# Antibody variants against a cupin domain protein from Peptoniphilus

Target sequence: MNFFEYRKESGVELEETIYENGYIKIIRIVSSGETTDFMESSMNEHVFLIQGKARITFENDKEIEMSAGDYILIEKNTRHRVSYTSSEPHCLWHCIYEKV

Starting antibody Fv, numbered sequentially along each chain: VH: EVQLVESGGGLVQPGGSLRLSCAASGFNLSNHTMNWVRQAPGKGLEWVGEIGVALIPGTTHYAESVKGRFTISRDDSKNSLYLQMNSLKTEDTAVYYCARLYSWIPPSGSPNDNKAPWGQGTTVTVSS VL: DIVMTQTPLSLSVTPGQPASISCKSSQSLELPNGLSLLNWVLQKPGQSPQRLIYEGSNRDSGVPDRFSGSGSGTDFTLKISRVEAEDVGVYYCMQILELPTFGQGTKLEIK

Modelled complex:
Amino acid sequence: MNFFEYRKESGVELEETIYENGYIKIIRIVSSGETTDFMESSMNEHVFLIQGKARITFENDKEIEMSAGDYILIEKNTRHRVSYTSSEPHCLWHCIYEKV
Amino acid sequence: EVQLVESGGGLVQPGGSLRLSCAASGFNLSNHTMNWVRQAPGKGLEWVGEIGVALIPGTTHYAESVKGRFTISRDDSKNSLYLQMNSLKTEDTAVYYCARLYSWIPPSGSPNDNKAPWGQGTTVTVSS
Amino acid sequence: DIVMTQTPLSLSVTPGQPASISCKSSQSLELPNGLSLLNWVLQKPGQSPQRLIYEGSNRDSGVPDRFSGSGSGTDFTLKISRVEAEDVGVYYCMQILELPTFGQGTKLEIK
């Protein structure tokens, strides 16, 4: 597959699973202005921003700005939200979940 | 409500073929690795094979006992999983289940609990 | 393939008494971080299988706390602190570290 080839509907975040086994899950997300509420997971999340610009806000008010090519590890049980995503270009995310 | 429903079982002669279906509801089949598991009369559970997510074409794995004879496929437009069984043997007689053996809680707070559903099973009998 | 070996294969228990089922794998089921990819499944008479315990020790939703899973590496145990009539069935351990494989099953009966 080509990660730059996708169909995104306006106002709806695209989320597709690329791979899944017993301990790792890989997804592609395409966002364009969409944000999230605070969330957390019992898994480590490896977050790659392949395209676009975004901001991640943590519960302690720490914010991380992300540009294309940036990577962050969000460790399990870390509350965070996506607080900004660019629309031109779309944000293209590649996320890897691993059970820990 | 997450459900899996198998169908297509029946009586077939050795060397014959049969196609099983599994209809999923309450979740998107295309986002999950799906499994077939069987149980011969009076015996334990035996894993038959799996098919990976729809976005990566044709990722399948099979138990040695069925490799080359069984083929797993999916139809995302019908949210359905299939098991094509060819060159059937009497030892293939079993109840066949489709199941989601891997489960994940998405970080977005989705209401879908960490479920691992099994269908009710469909019976295949291979005898002359 | 990872071979899963259960003992005992059959167990008859007086109501209210404890039960213990052992599962041994031919290879370690631990991830590098220590998490064990070992599940327990129950098949009640005339029903399809249902998962009870995932990842060694986590109870599924609706599973009573009299069920507990423990162990690590290659040795795992399912315990029922007080067996009830509704607990009858066949218990399987299974691994999902590699392509899934099941133990032979342990049939639990009430005497």
């Amino acid at each position: 597959m080509n990660f730059f080839e996708y169909r995104k509907e306006s106002g709806v975040e695209l989320e597709e699973t690329i791979y899944e086994n017993g301990y790792i899950k890989i997804i592609r997300i395409v966002s364009s202005g969409e944000t999230t509420d605070f969330m957390e997971s019992s898994m480590n999340e490896h977050v790659f921003l392949i395209q676009g610009k975004a901001r991640i806000t943590f519960e302690n008010d720490k914010e991380i700005e992300m540009s294309a090519g940036d990577y962050i590890l969000i460790e399990k049980n870390t509350r965070h939200r996506v607080s900004y995503t660019s629309s031109e270009p779309h944000c293209l995310w590649h996320c890897i979940y691993e059970k820990v | 409500e997450v459900q899996l429903v198998e169908s297509g079982g029946g009586l077939v002669q050795p060397g014959g073929s049969l196609r099983l279906s599994c209809a999923a509801s309450g979740f998107n089949l295309s986002n999950h690795t799906m499994n077939w598991v069987r149980q011969a009369p009076g015996k334990g559970l035996e894993w038959v094979g799996e098919i990976g997510v729809a976005l990566i074409p044709g990722t399948t794995h099979y138990a040695e006992s069925v490799k080359g004879r069984f083929t797993i496929s999916r139809d995302d437009s019908k949210n359905s999983l299939y098991l094509q069984m060819n060159s059937l043997k009497t030892e293939d007689t079993a109840v066949y289940y489709c199941a989601r053996l891997y489960s994940w809680i998405p970080p977005s707070g989705s209401p879908n609990d960490n479920k691992a559903p099994w269908g009710q099973g469909t019976t295949v009998t291979v005898s002359s | 393939d990872i071979v899963m070996t259960q003992t005992p294969l059959s167990l008859s228990v007086t109501p209210g008494q404890p039960a213990s089922i052992s599962c041994k794998s031919s290879q370690s089921l631990e991830l590098p971080n220590g998490l064990s990819l070992l599940n327990w499944v129950l098949q009640k008479p005339g029903q399809s299988p249902q998962r009870l315990i995932y990842e060694g020790s986590n109870r599924d939703s609706g599973v009573p706390d009299r069920f507990s899973g423990s162990g690590s590496g290659t040795d795992f145990t399912l315990k029922i602190s007080r067996v009830e009539a509704e607990d009858v069935g066949v218990y399987y351990c299974m691994q999902i570290l590699e392509l899934p494989t099941f133990g032979q099953g342990t049939k639990l009966e009430i005497k």

Every structure and binding outcome here comes from a computed prediction of the interface, not from measurement.

## Round 1: light-chain L31F + L35D

Would you keep light-chain L31F + L35D or drop it? Either way; predicted binding hardly shifts, and the starting design remains the baseline. The antibody adopts a different pose, with position 31 trading target Y23 for K25, M43 and Y97. Position 35 loses its packing against target K99 and finds no steady partner.

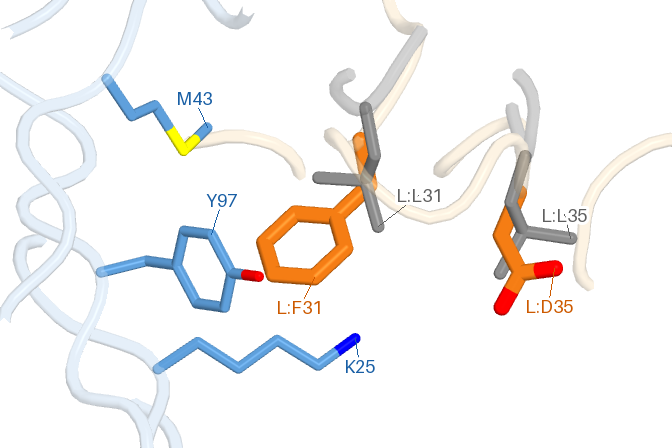
Light-chain L31F + L35D near target K25, M43 and Y97, with the old binder overlaid on the new pose (old side chains gray, new orange, target blue). Only one of the repeated predictions is pictured each time, with dashes for its possible hydrogen bonds; some don't hold up in repeat predictions, and the text doesn't count them.

## Round 2: light-chain L37Q

Is light-chain L37Q predicted to bind less or more avidly than the baseline? Far less avidly. The leucine rests against target Y23, and with glutamine no reliable pose emerges. A polar amide probably suits that aromatic ring poorly.

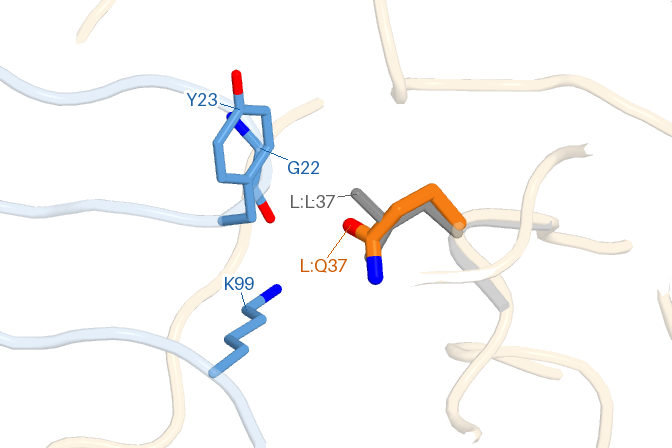
Light-chain L37Q overlaid on the earlier pose, near target G22, Y23 and K99.

## Round 3: heavy-chain T33D + W104Y

How would heavy-chain T33D + W104Y change the modelled interaction? It would weaken it greatly, leaving no dependable pose. Heavy-chain T33 hydrogen-bonds with target E20, as does heavy-chain W104, which also lies against target Y23, I24, K25, M43, Y97 and K99. Either mutation could be responsible.

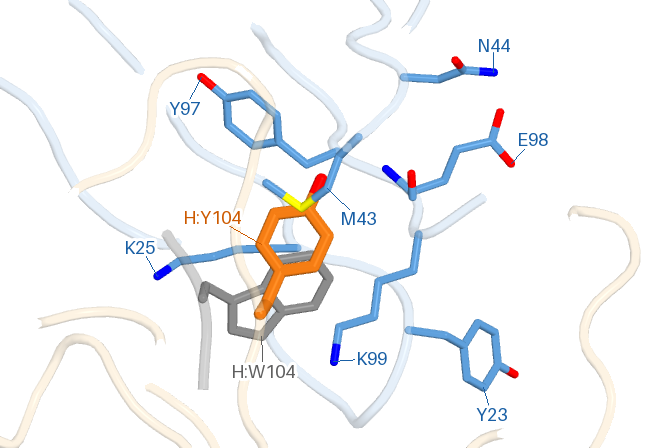
Heavy-chain W104Y overlaid on the earlier pose, near target Y23, K25, M43, Y97 and K99.

## Round 4: heavy-chain L55Y + light-chain L37G

Would heavy-chain L55Y + light-chain L37G be expected to raise or lower binding? Lower it sharply, with the pose left uncertain. Tyrosine may crowd the heavy-chain leucine's place against target M1, E16 and I18, while glycine removes a side chain covering target Y23. Their effects cannot be separated.

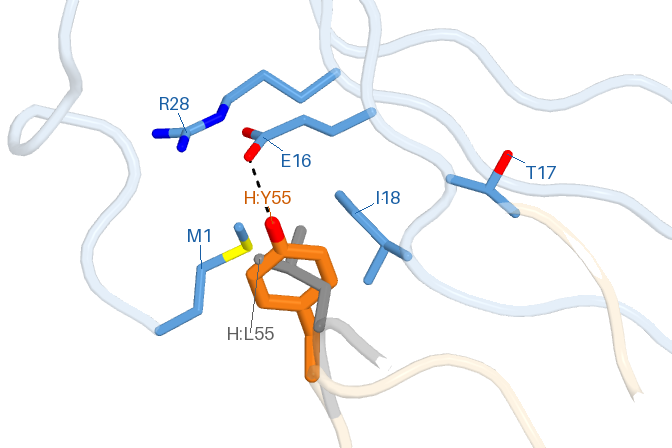
Heavy-chain L55Y near target M1, E16 and I18.

## Round 5: heavy-chain V53S + Y102N

Is heavy-chain V53S + Y102N a gain, a loss or neutral for predicted binding? A large loss, with no trustworthy pose. The valine sits against target T17 and I18, and the tyrosine against target E20, N21 and G22. Smaller, polar replacements may sacrifice packing at either site.

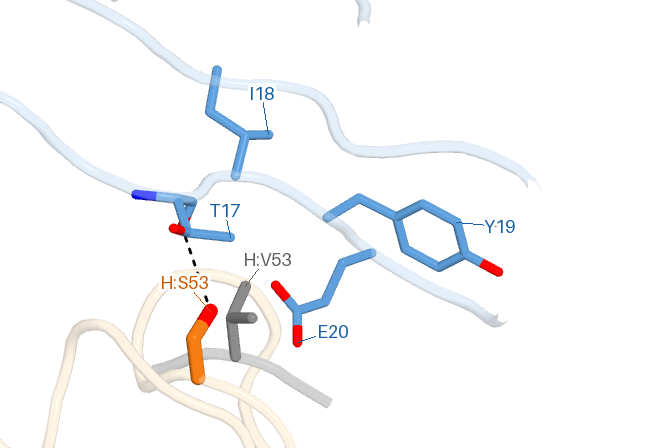
Heavy-chain V53S near target T17, I18, Y19 and E20.

## Round 6: heavy-chain T33E

Does heavy-chain T33E make the antibody stick better? No, predicted binding is far worse, and the pose is unresolved. Threonine's backbone bonds to the side chain of target E20, and its hydroxyl to that residue's backbone. Glutamate lacks the hydroxyl and probably repels the target's acid, as aspartate may in round 3.

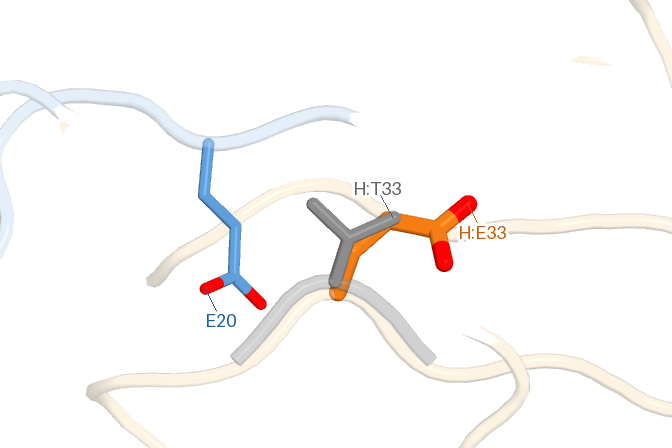
Heavy-chain T33E beside target E20.

## Round 7: heavy-chain S108R

Would you keep heavy-chain S108R or drop it? Keep it; predicted binding improves, and it becomes the baseline. Serine only grazes target M39 from CDR-H3. Arginine lies against target I29 and M39 and forms a salt bridge with E13, so both its reach and its charge plausibly help.

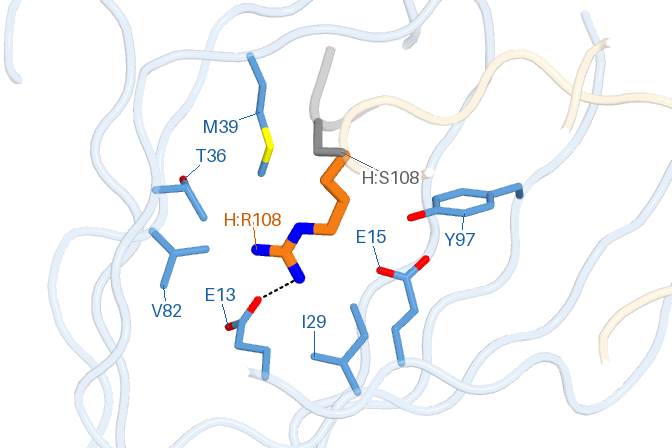
Heavy-chain S108R near target E13, I29, M39 and Y97.

## Round 8: light-chain I96Y

Should light-chain I96Y bind less or more avidly than the baseline? Less avidly, by prediction. Both side chains meet target G22 from CDR-L3, so the contacts do not explain the decline.

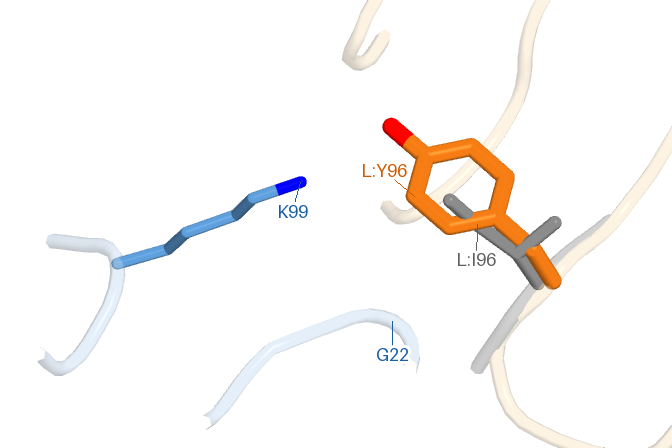
Light-chain I96Y near target G22 and K99.

## Round 9: heavy-chain W104Y

How would heavy-chain W104Y alone change the predicted interaction? It would weaken it severely, and no convincing pose remains. Tyrosine is also aromatic and can donate a hydrogen bond, but it apparently cannot match how tryptophan's fused rings fit among target Y23, I24, K25, M43, Y97 and K99 while bonding to E20.

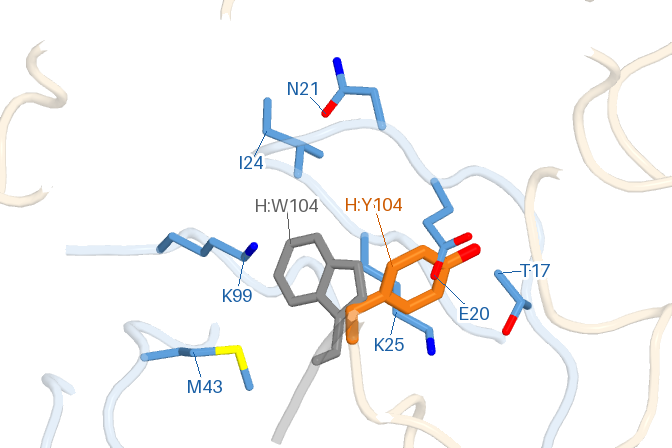
Heavy-chain W104Y overlaid on the earlier pose, near target E20, I24, K25, M43 and K99.

## Round 10: heavy-chain I56F

Would heavy-chain I56F be expected to raise or lower binding? Neither, and the baseline stands. This CDR-H2 position exchanges target I18 for M1, while heavy-chain L55 loses target E16. One hydrophobic contact seems to substitute for another.

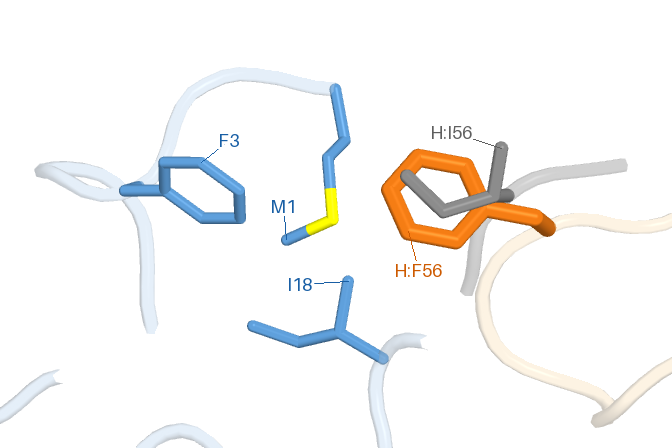
Heavy-chain I56F near target M1, F3 and I18.

## Round 11: heavy-chain W104S + R108Y

Would you label heavy-chain W104S + R108Y a gain, a loss or neutral? A large predicted loss, without a reliable pose. Serine gives up tryptophan's broad packing surface, and tyrosine cannot form arginine's salt bridge with target E13. Round 9 casts suspicion on the missing tryptophan, but neither mutation is isolated here.

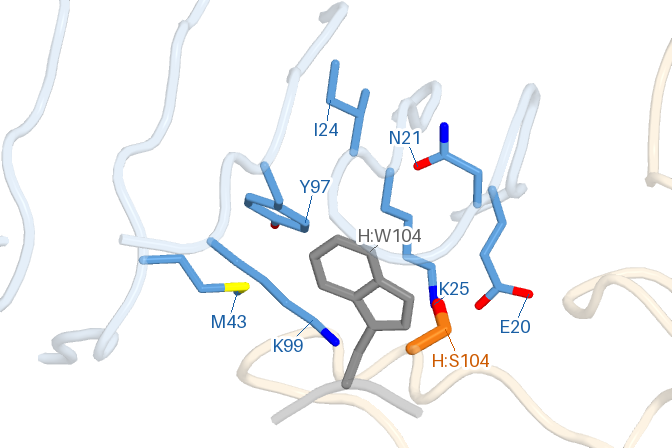
Heavy-chain W104S overlaid on the earlier pose, near target E20, K25, M43, Y97 and K99.

## Round 12: light-chain L35Y

Does light-chain L35Y help the antibody hold the target? No, predicted binding worsens. Leucine nestles against target K99 and V100, whereas tyrosine only brushes S42 and V100. Light-chain L31, N33 and I96 lose contacts with target Y23, K99 and G22, respectively, although heavy-chain W104 gains a hydrogen bond to the target N21 backbone. The bulky ring may unsettle the light chain's fit.

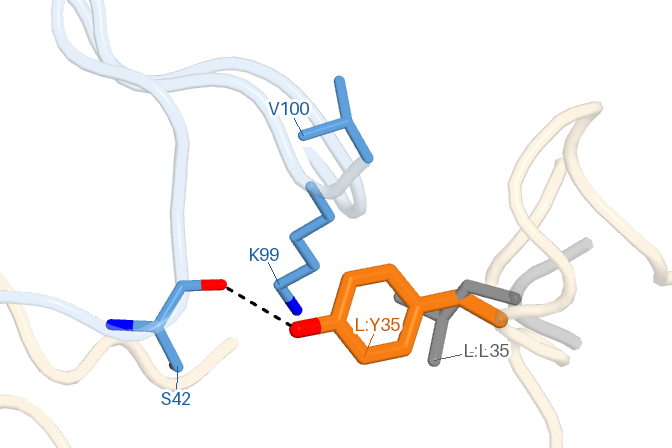
Light-chain L35Y near target S42, K99 and V100.

## Round 13: heavy-chain W104L

Would you keep heavy-chain W104L or drop it? Drop it; predicted binding suffers. The pose changes, and leucine meets target T17 instead of tryptophan's usual partners, suggesting that hydrophobicity alone cannot hold that site. The contacts leave unclear why leucine costs less than tyrosine.

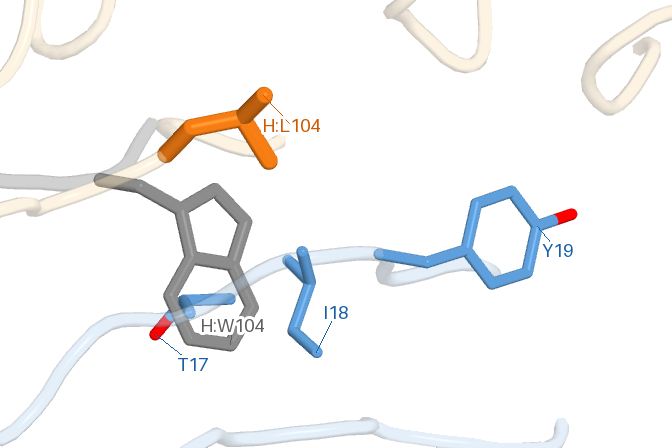
Heavy-chain W104L near target T17, I18 and Y19, with the old binder overlaid on the new pose.

## Round 14: heavy-chain V53T

Is heavy-chain V53T expected to bind less or more avidly? More avidly, and it joins the baseline. Threonine keeps valine's packing against target T17 and I18 and adds hydrogen bonds to their backbone. A hydroxyl on a branched side chain likely suits this strand; serine, tried only in a pair, lacks the branch.

Elsewhere, heavy-chain I56 gains target Y19, and light-chain N33 bonds to the target V100 backbone. Heavy-chain W104 trades its contacts with target E20 for a bond to the N21 backbone.

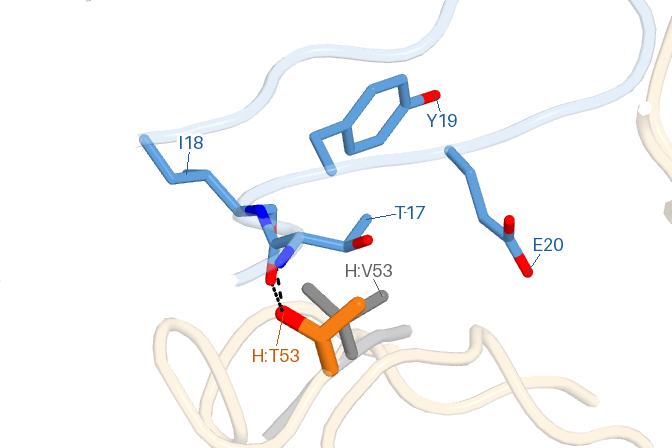
Heavy-chain V53T near target T17, I18, Y19 and E20.

## Round 15: heavy-chain S30G

How would heavy-chain S30G change the modelled interaction? It likely wouldn't, so serine stays. Either residue merely skims target T17, suggesting that this CDR-H1 side chain contributes little.

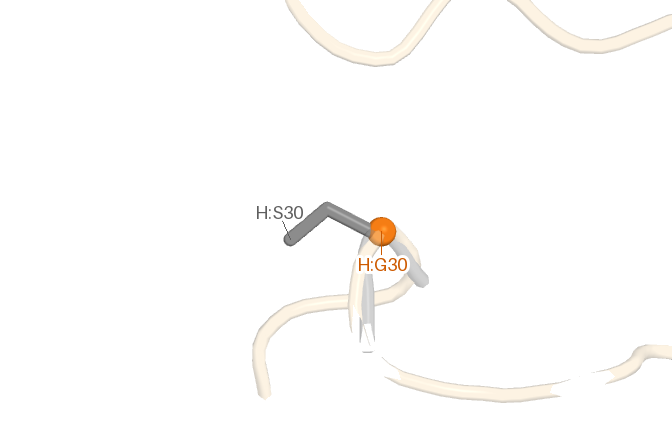
Heavy-chain S30G, with no target residue close enough to draw.

## Round 16: light-chain I96L

Would light-chain I96L raise or lower predicted binding? Neither, and isoleucine stays. Leucine makes only faint contact with target G22, while heavy-chain T33 gains packing against target E20. These small shifts may offset each other.

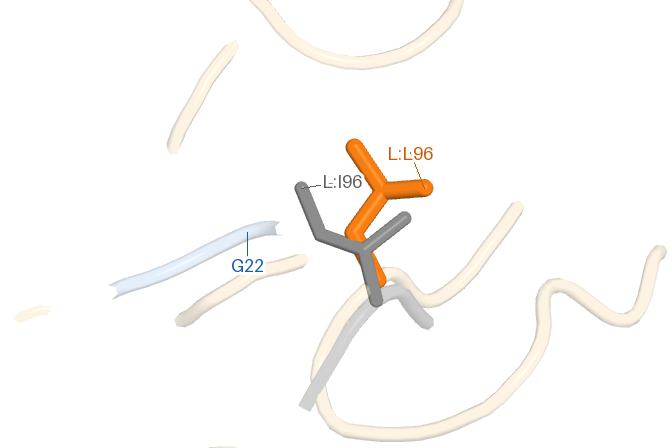
Light-chain I96L beside target G22.

## Round 17: heavy-chain I105D + light-chain N33G

Is heavy-chain I105D + light-chain N33G a gain, a loss or neutral? A predicted gain, and both enter the baseline. Heavy-chain position 105 scarcely reaches target M43 before or after. Light-chain position 33 replaces its packing and side-chain hydrogen bond at target V100 with a bond between the two backbones, perhaps because glycine lets the loop approach closely.

Heavy-chain T33 and W104 gain packing against target E20, and the tryptophan's hydrogen bond returns there from target N21. Heavy-chain W104 and P107 both lose target Y97. Neither mutation can be credited alone.

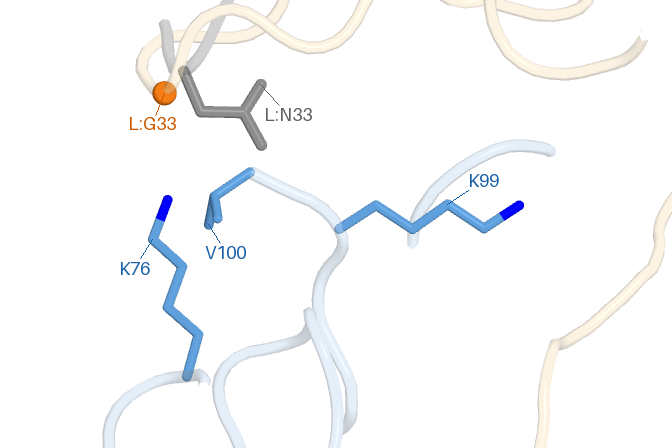
Light-chain N33G near target K76, K99 and V100.

## Round 18: light-chain I96L

Does light-chain I96L make this baseline stick better? No, predicted binding stays roughly where it is, and isoleucine is retained. Leucine again loosens the contact with target G22 at no clear cost.

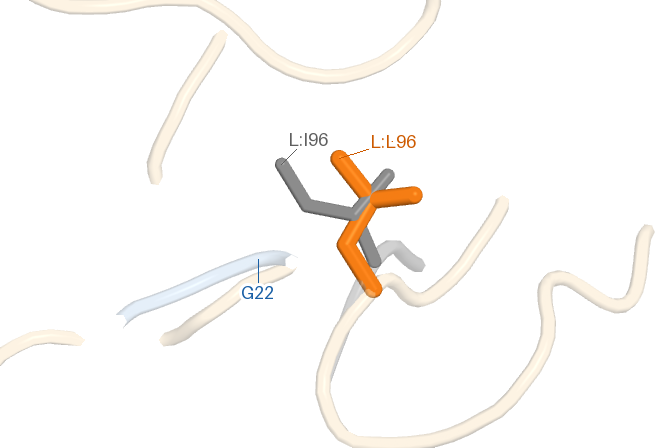
Light-chain I96L next to target G22.

## Heavy-chain V53T + I105D + S108R + light-chain N33G

The best design overall, from round 17, has a confidently modelled interface and is predicted to bind far better than the start.

Its sequence: VH: EVQLVESGGGLVQPGGSLRLSCAASGFNLSNHTMNWVRQAPGKGLEWVGEIGTALIPGTTHYAESVKGRFTISRDDSKNSLYLQMNSLKTEDTAVYYCARLYSWDPPRGSPNDNKAPWGQGTTVTVSS VL: DIVMTQTPLSLSVTPGQPASISCKSSQSLELPGGLSLLNWVLQKPGQSPQRLIYEGSNRDSGVPDRFSGSGSGTDFTLKISRVEAEDVGVYYCMQILELPTFGQGTKLEIK

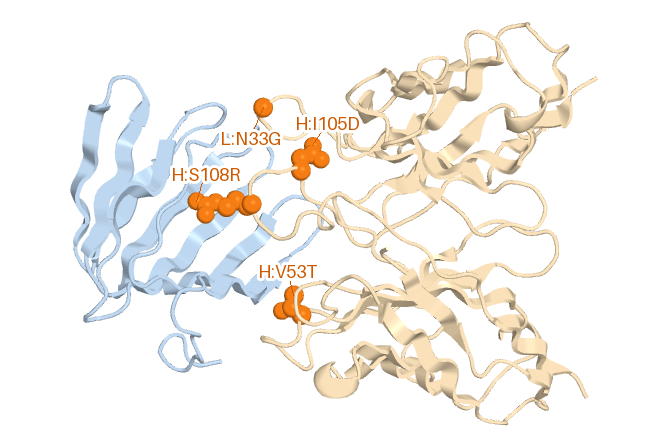
The whole final complex, with the target pale blue, the binder pale orange and side chains that differ from the start as orange spheres.

## What this target wants from a binder

The predictions favor tryptophan at heavy-chain 104, bonded to target E20 and surrounded by Y23, I24, K25, M43 and K99. They also favor a long arginine at heavy-chain 108. In the final model it lies against target I29, M39 and Y97 and bonds to Y97 without the earlier E13 salt bridge, so reach may matter as much as charge.

Along target T17 to G22, the favored design combines snug packing with hydrogen bonds to the backbone. Heavy-chain N31, T33 and T53 supply the bonds, and heavy-chain L55, I56 and Y102 add packing.

On the light chain, it places aliphatic L31, L37, I96 and L97 around target G22 and Y23, while the backbone of light-chain G33, G34 and L35 bonds with target V100. Acids pair with lysines: light-chain E55 with target K99, and heavy-chain D113 with target K25.

The predictions argue against replacing heavy-chain W104, and against an acid at heavy-chain 33, glutamine at light-chain 37 or tyrosine at light-chain 35 or 96.